# Designing a minibinder against a YfiR family protein

A tyrosine sits on a helix of our target, a YfiR family protein from Chryseolinea, with hydrophobic side chains and a few lysines nearby. Its ring offers a surface to lean on, and its hydroxyl can form hydrogen bonds. Facing it is a helical minibinder of 76 residues.

Target sequence: MYLKFKINGCFILILLASILPMNDTLAQQRSLSDLQAAILLNAIKYIDWPDSPGNEPFVMTISGDDNLFTALEQAVQSKQKDGKKIIVSKVDVQKPDATTCDLFFLGNDALKSFEKARDVFKAKPTLFVTSKESYGKKGSALNFVIVNGKMVIEINEPVIKEGGFKVSGALLSMATIIK

Starting binder: MENYTEKEKKDLKEVKEDFLEEIKTSGSLSTAAFNFELVYQIAGDPDKALEILGSDSGVPEEFRKFLEEKAKEEKQ

Backbone model:
């Protein structure tokens, strides 16, 4: 059984960590969507969009993840991207090509539309983002997942370059680069 | 133990400055988690990541304690 890998002293250490829950409530009450929103809002600080006149504010469009939409809508109220106010909108998966936005996130509830959305944003200055294991290889520009409590960020280098994006060395150092 | 390259020094400075600016306004523990991982990957040492992010006098105690716990987790 897999839990036999609980494995000795490591299992006991996990139980000891739970001994501190009342005093460490901030770390234990974080929802997945709050963590995902933080990943997105921090990662975009290290990505430069190609020069595009008249794009004020910075628009993040979410499809197929209402919990992430809600978390982002709350989190962006006090944040900016390069001095631009950030606006979060939600769209149905049926209309990815009807949206003018700087970032398009395709949620796991809408992955049936992945290839359509990928093709709509190909070579455009809209960052196409997913949050599903191995989707960077399938063609999202940025993909992130939580594996064993740790964030894993994937950057698809050809897609990034084709869209005209530049990524800071700081973010590249923590990311898995898909070539 | 090795000195950082000029690129690494630049990247570490950028992340540290961005982190400090954010926690002064509206930082969150999720922001601290992201920045710890970013600095850890650049610096290669969780104690060094804690020193870089957590030693500034402007860092609130709740953030410093969180960063201490993150560094401890990475040493396991």
């Amino acid at each position: 059984m897999y839990l036999k890998f609980k494995i000795n002293g490591c299992f006991i250490l996990i139980l000891l960590a739970s001994i501190l829950p009342m005093n460490d409530t901030l770390a234990q009450q974080r929802s997945l969507s709050d963590l995902q929103a933080a990943i997105l809002l921090n990662a975009i600080k290290y990505i430069d969009w190609p020069d595009s006149p008249g794009n004020e504010p910075f628009v993040m469009t979410i499809s197929g993840d209402d919990n992430l939409f809600t978390a982002l809508e709350q989190a962006v109220q006090s944040k900016q991207k390069d001095g631009k106010k950030i606006i979060v909108s939600k769209v149905d998966v049926q209309k990815p090509d009807a949206t003018t936005c700087d970032l398009f996130f395709l949620g796991n509830d809408a992955l049936k539309s992945f290839e359509k959305a990928r093709d709509v944003f190909k070579a455009k200055p809209t960052l196409f983002v997913t949050s599903k294991e191995s989707y960077g290889k399938k063609g999202s520009a940025l993909n992130f997942v939580i594996v064993n409590g740790k964030m894993v960020i994937e950057i698809n280098e050809p897609v990034i370059k084709e869209g005209g994006f530049k990524v800071s060395g700081a973010l590249l150092s923590m990311a898995t680069i898909i070539k | 133990m090795e000195n950082y390259t000029e690129k690494e020094k630049k990247d570490l400075k950028e992340v540290k400055e961005d982190f400090l600016e954010e926690i002064k306004t509206s930082g969150s523990l999720s922001t601290a988690a992201f920045n710890f991982e970013l600095v850890y990957q650049i610096a290669g040492d969780p104690d060094k990541a804690l020193e870089i992010l957590g030693s500034d006098s402007g860092v609130p105690e709740e953030f410093r304690k969180f960063l201490e716990e993150k560094a401890k987790e990475e040493k396991q």

The structures and outcomes here all come from prediction, with nothing measured at the bench.

That tyrosine is the target's Y46. The binder's first helix runs past it, while the second sets F34 and L38 against a hydrophobic patch that includes the target's M174. Each step mutates the best design so far, called the reference, and is compared with it.

1. What do F34V and E37K do together? Computed binding goes down sharply. In the reference, the binder's F34 nestles among the target's I39, N42, A43, M151 and M174, and E37 lies against the two methionines. The variant cannot be placed reliably. Valine may leave a hollow where the ring was, and lysine reverses a charge near the target's K150, but their effects cannot be separated.

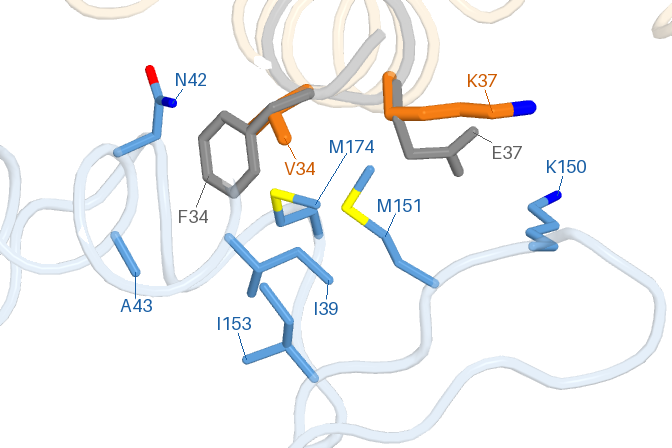
F34V and E37K, overlaid on the earlier pose near the target's I39, N42, M151 and M174, with old side chains gray, new ones orange and target residues blue. Each close-up shows one of several predicted models, with close polar atoms joined by dashes; the text counts only contacts that most of the models share.

2. How about E14N with E74D? The pair is predicted to weaken binding greatly, leaving the binder's position uncertain. Its E14 normally rests on the target's Y46 and hydrogen bonds to S168, whereas E74 only grazes the target's K150. The shorter, neutral asparagine may not reach both partners, though E74D could contribute too.

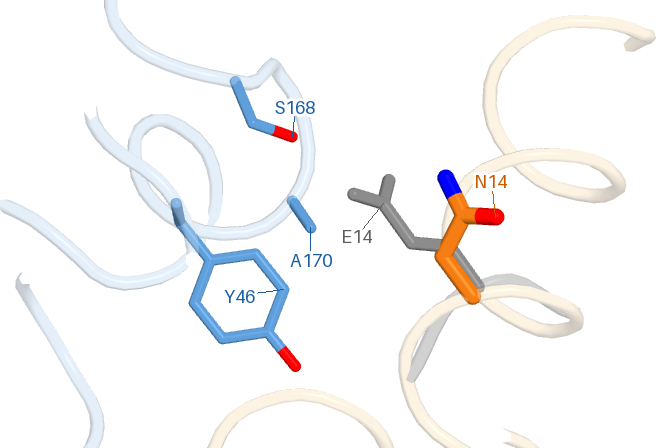
E14N, overlaid on the earlier pose beside the target's Y46, S168 and A170.

3. What happens with Q41N, which shortens a side chain on the second helix? Computed binding goes up sharply, and this becomes the reference. Asparagine touches the target's M174 just as glutamine did, but the pose shifts, and the binder's D18 and F34 both come to rest against the target's Y46. The shorter amide perhaps lets the helices settle more snugly.

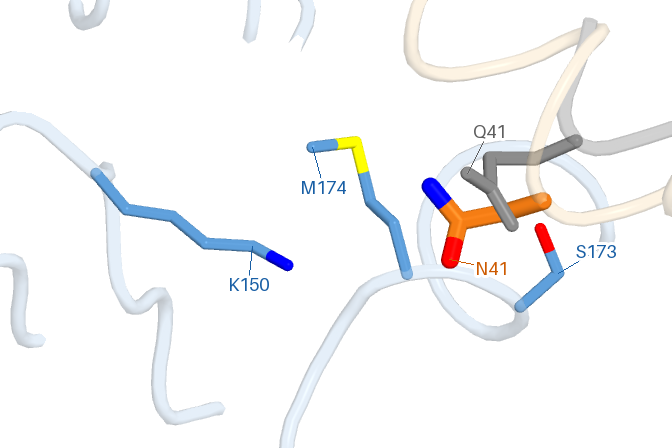
Q41N beside the target's K150, S173 and M174.

4. What does E37Y bring? It is predicted to weaken binding substantially, so N41 remains the only change. In the reference, the binder's E37 just brushes the target's K150 and M174, and tyrosine brushes only M174. As the pose moves, the binder's F34 trades the target's M151 for M174, and D11 gains a hydrogen bond to the target's A170 backbone. These contacts hardly explain the drop, but losing a negative charge near K150 might.

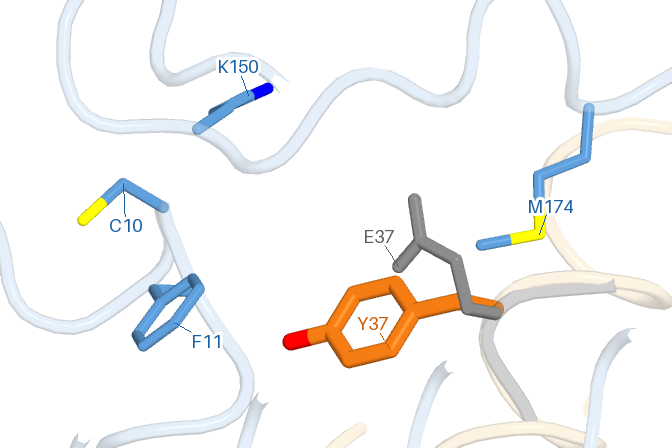
E37Y with the target's C10, F11, K150 and M174.

5. How do D11N and L38V fare? Computed binding falls a long way, and no dependable pose emerges. The binder's D11 had been sitting against the target's G169 and A170, with L38 bridging the target's Y46 and M174. Valine may be too short to span that gap, although the charge lost at position 11 could also matter.

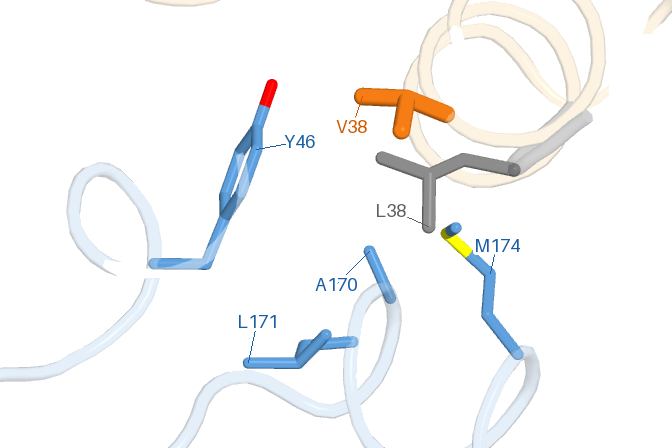
L38V among the target's Y46, A170, L171 and M174.

6. And F34Y with L38W, which enlarge neighboring side chains? Computed binding goes down steeply, with no clear placement on the target. The reference fits F34 among the target's I39, N42, A43, Y46, M151 and I153, with L38 alongside. A hydroxyl is costly to bury without a partner, and tryptophan needs far more room than leucine, so either could disrupt the fit.

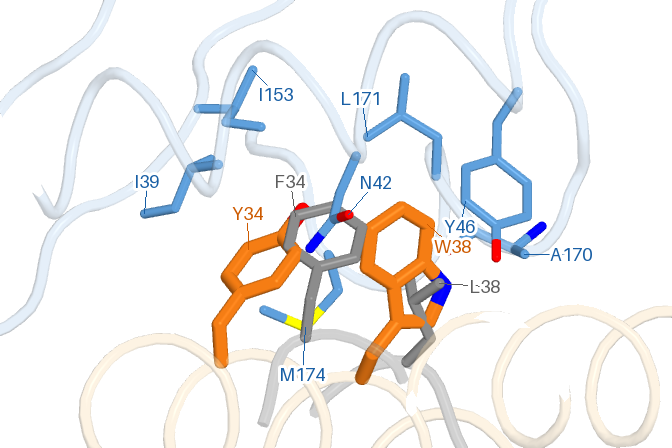
F34Y and L38W with the target's I39, N42, Y46, I153 and M174.

7. What comes of A33S and F66L? They are predicted to weaken binding and are set aside. Neither binder position holds a lasting contact with the target, before or after, and F34 actually gains one with the target's M174. The contacts leave the loss unexplained, though the binder's own packing may suffer.

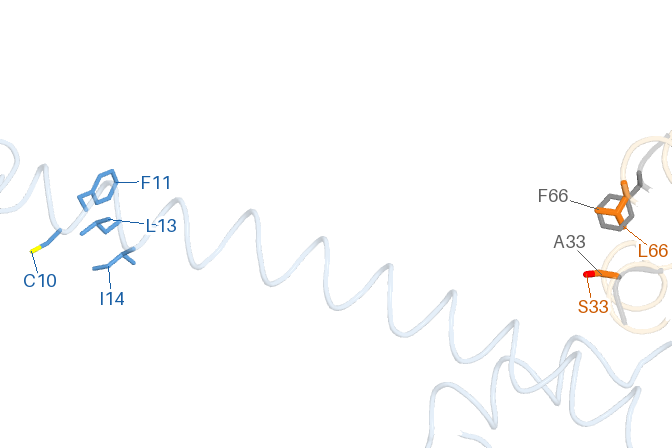
A33S and F66L, shown with the target's C10, F11, L13 and I14.

8. What about L38I with V39A? Computed binding goes up, and both join the reference. Isoleucine keeps leucine's contacts with the target's Y46 and M174 and adds A170, while binder position 39 stays off the interface. Nearby, the binder's F34 exchanges the target's M151 for M174, I42 moves from A170 to S173, and V15 leaves Y46. Isoleucine's branching may suit this surface, but V39A could share the credit.

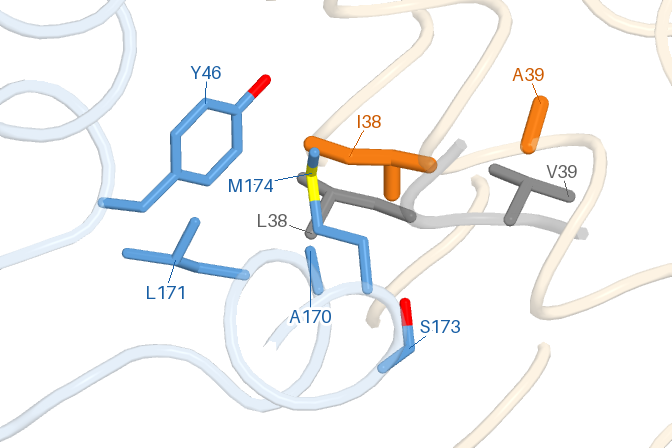
L38I and V39A near the target's Y46, A170, S173 and M174.

9. Where do E37N and E74L lead? To a large fall in computed binding. Asparagine retains glutamate's contact with the target's M174, and binder position 74 has no regular partner either way. Yet the first helix slides: its D11 leaves the target's G169 and A170 for Y46, and its E14 leaves Y46 to pair with K45. The lost charge at position 37 is again a suspect, though it does not change alone.

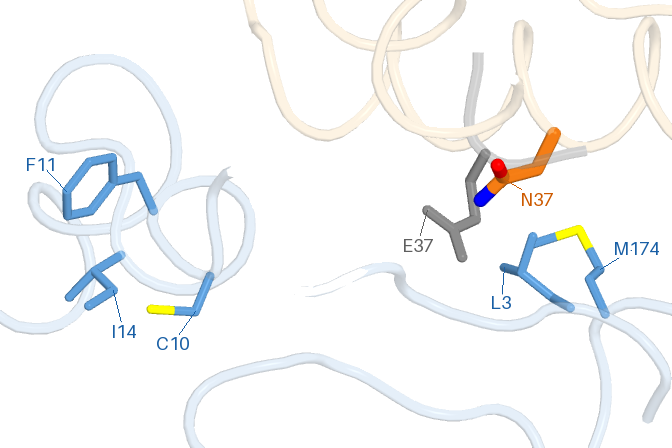
E37N with the target's C10, F11, I14 and M174.

10. What is the effect of K7L and F34W? Together they are predicted to weaken binding. Leucine drops the binder's faint contact between K7 and the target's G169. Tryptophan keeps most of phenylalanine's partners, swapping the target's I39 for L171, but the pose shifts. The binder's T31 loses its hydrogen bond to the target's N42, and N41 leaves M174 for the S173 backbone. The larger ring may be nudging the helix out of place.

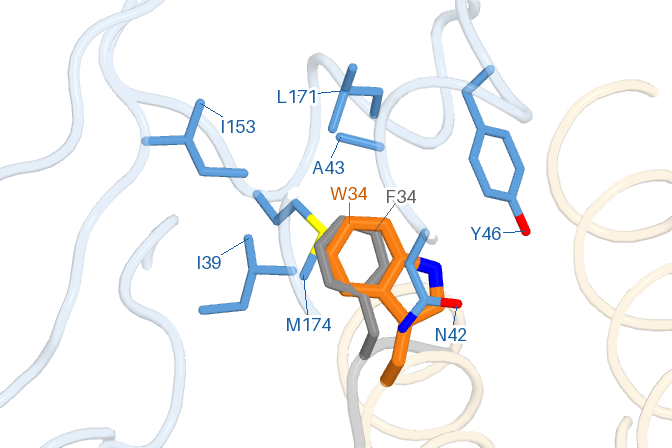
F34W among the target's I39, N42, A43, Y46, I153, L171 and M174.

11. How does the binder respond to L29F and F34H? Computed binding drops heavily, and the complex no longer has a well-defined arrangement. The binder's L29 had no settled target contact, whereas F34 filled a largely hydrophobic pocket. Histidine is smaller and more polar, so it plausibly fits that pocket less well, although L29F may play a part.

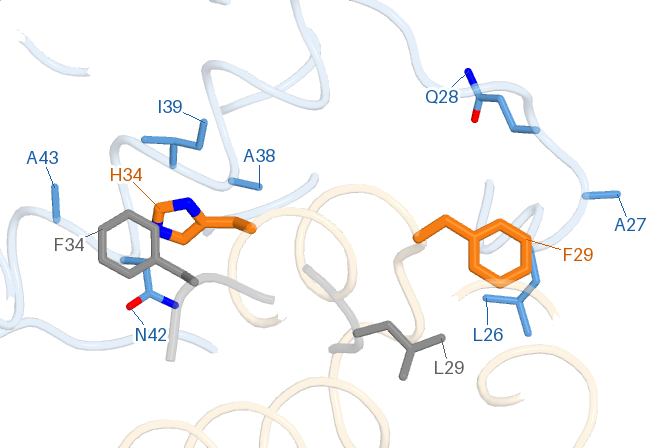
F34H and L29F with the target's A38, I39, N42 and A43.

12. What do E22D and Q76V change? They are predicted to strengthen binding, and both are carried forward. The binder's E22 formed salt bridges with the target's K45 and K79, and the shorter aspartate keeps only the one to K79. Its D11 also gains a hydrogen bond to the target's A170 backbone, while position 76 stays clear of the target. The first helix may sit better this way, but neither mutation is tested alone.

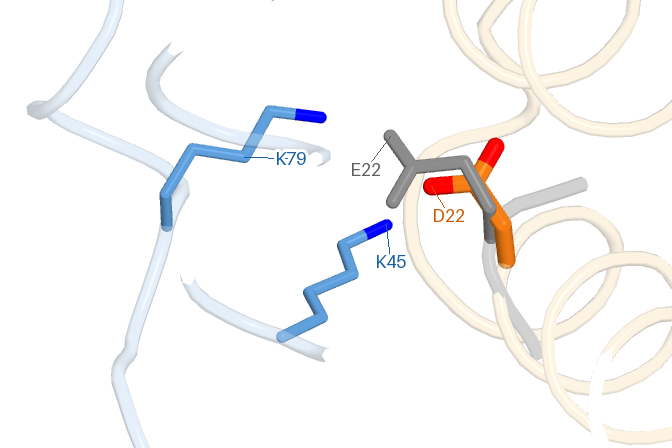
E22D beside the target's K45 and K79.

13. What follows from S30R? Computed binding goes down sharply. The binder's serine only skims the target's A38 and N42, whereas arginine reaches L35 and the pose changes. The binder's D11 loses the target's G169 and A170, backbone hydrogen bond included, and moves onto Y46. Making room for the long side chain seems to disturb contacts far along the interface.

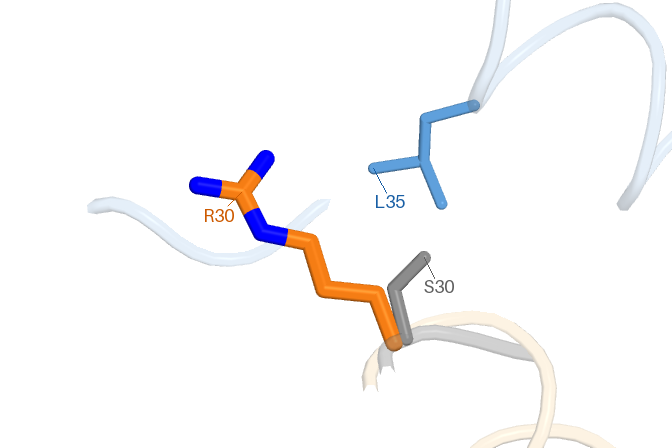
S30R by the target's L35, with the old binder overlaid on the new pose.

14. What about aromatic rings at two polar positions, D18Y and N41F? The combination is predicted to weaken binding severely, and it yields no trustworthy pose. The binder's D18 had formed a salt bridge with the target's K45 while both touching and hydrogen bonding to Y46. Tyrosine cannot supply that charge, and phenylalanine may crowd the spot where N41 meets the target's M174. Either could be responsible.

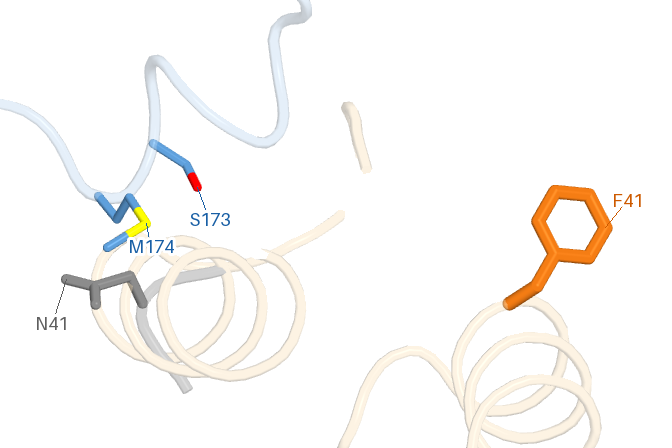
N41F, overlaid on the earlier pose next to the target's S173 and M174.

15. What does E37I do? Computed binding goes down by a wide margin. In this reference, the binder's E37 forms a salt bridge with the target's K150. Isoleucine lies against M174 instead, and in the shifted pose the binder's N41 and I42 lose the target's M174 and S173. Every replacement at position 37 removes the negative charge and accompanies a large loss, suggesting that the charge matters.

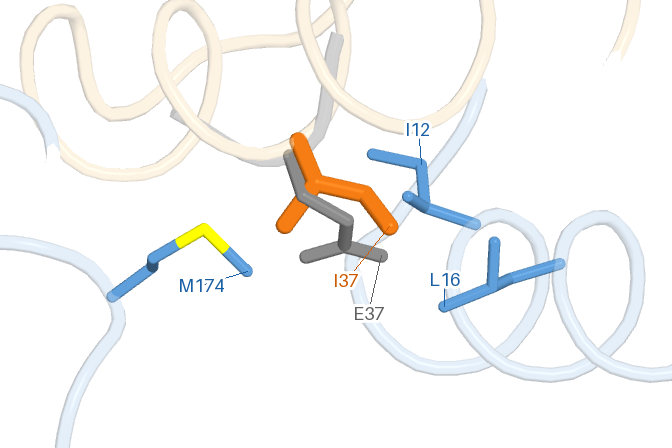
E37I with the target's I12, L16 and M174, with the old binder overlaid on the new pose.

The best design is the reference from step 12, carrying E22D, L38I, V39A, Q41N and Q76V. It has a confidently modelled interface and is predicted to bind far more strongly than the starting design.

Final binder: MENYTEKEKKDLKEVKEDFLEDIKTSGSLSTAAFNFEIAYNIAGDPDKALEILGSDSGVPEEFRKFLEEKAKEEKV

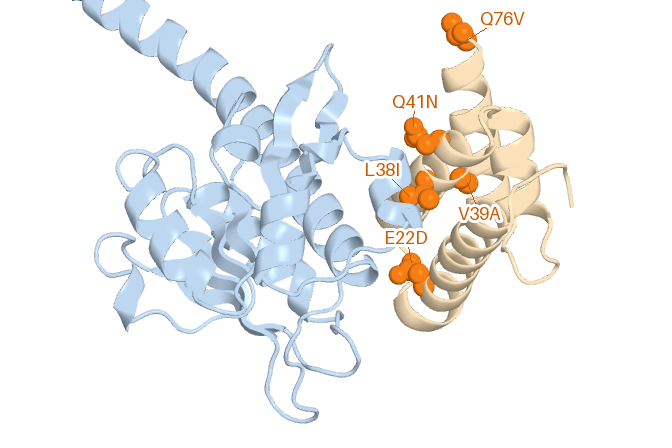
The final complex, with the target pale blue, the binder pale orange and side chains that differ from the start as orange spheres.

So what does this target want? The predictions favor a closely fitted hydrophobic center. Phenylalanine at binder position 34 fills the pocket formed by the target's I39, N42, A43, Y46, I153, L171 and M174, and isoleucine at 38 spans Y46, A170 and M174. Beside them, a compact asparagine at 41 gives the clearest gain from a single mutation.

Around that center, the predictions favor acidic and polar side chains. The binder's D18, D22 and E37 pair with the target's K45, K79 and K150, respectively. Its D11 holds the target's A170 backbone, E14 reaches Y46 and S168, and T31 and N35 hydrogen bond to N42 and Y46.

The clearest things to avoid are removing the acid at binder position 37 and putting a long arginine at 30. Replacing F34, markedly shrinking or enlarging residue 38, and placing rings at 18 and 41 also look unfavorable in the predictions, though each is tried only alongside another mutation.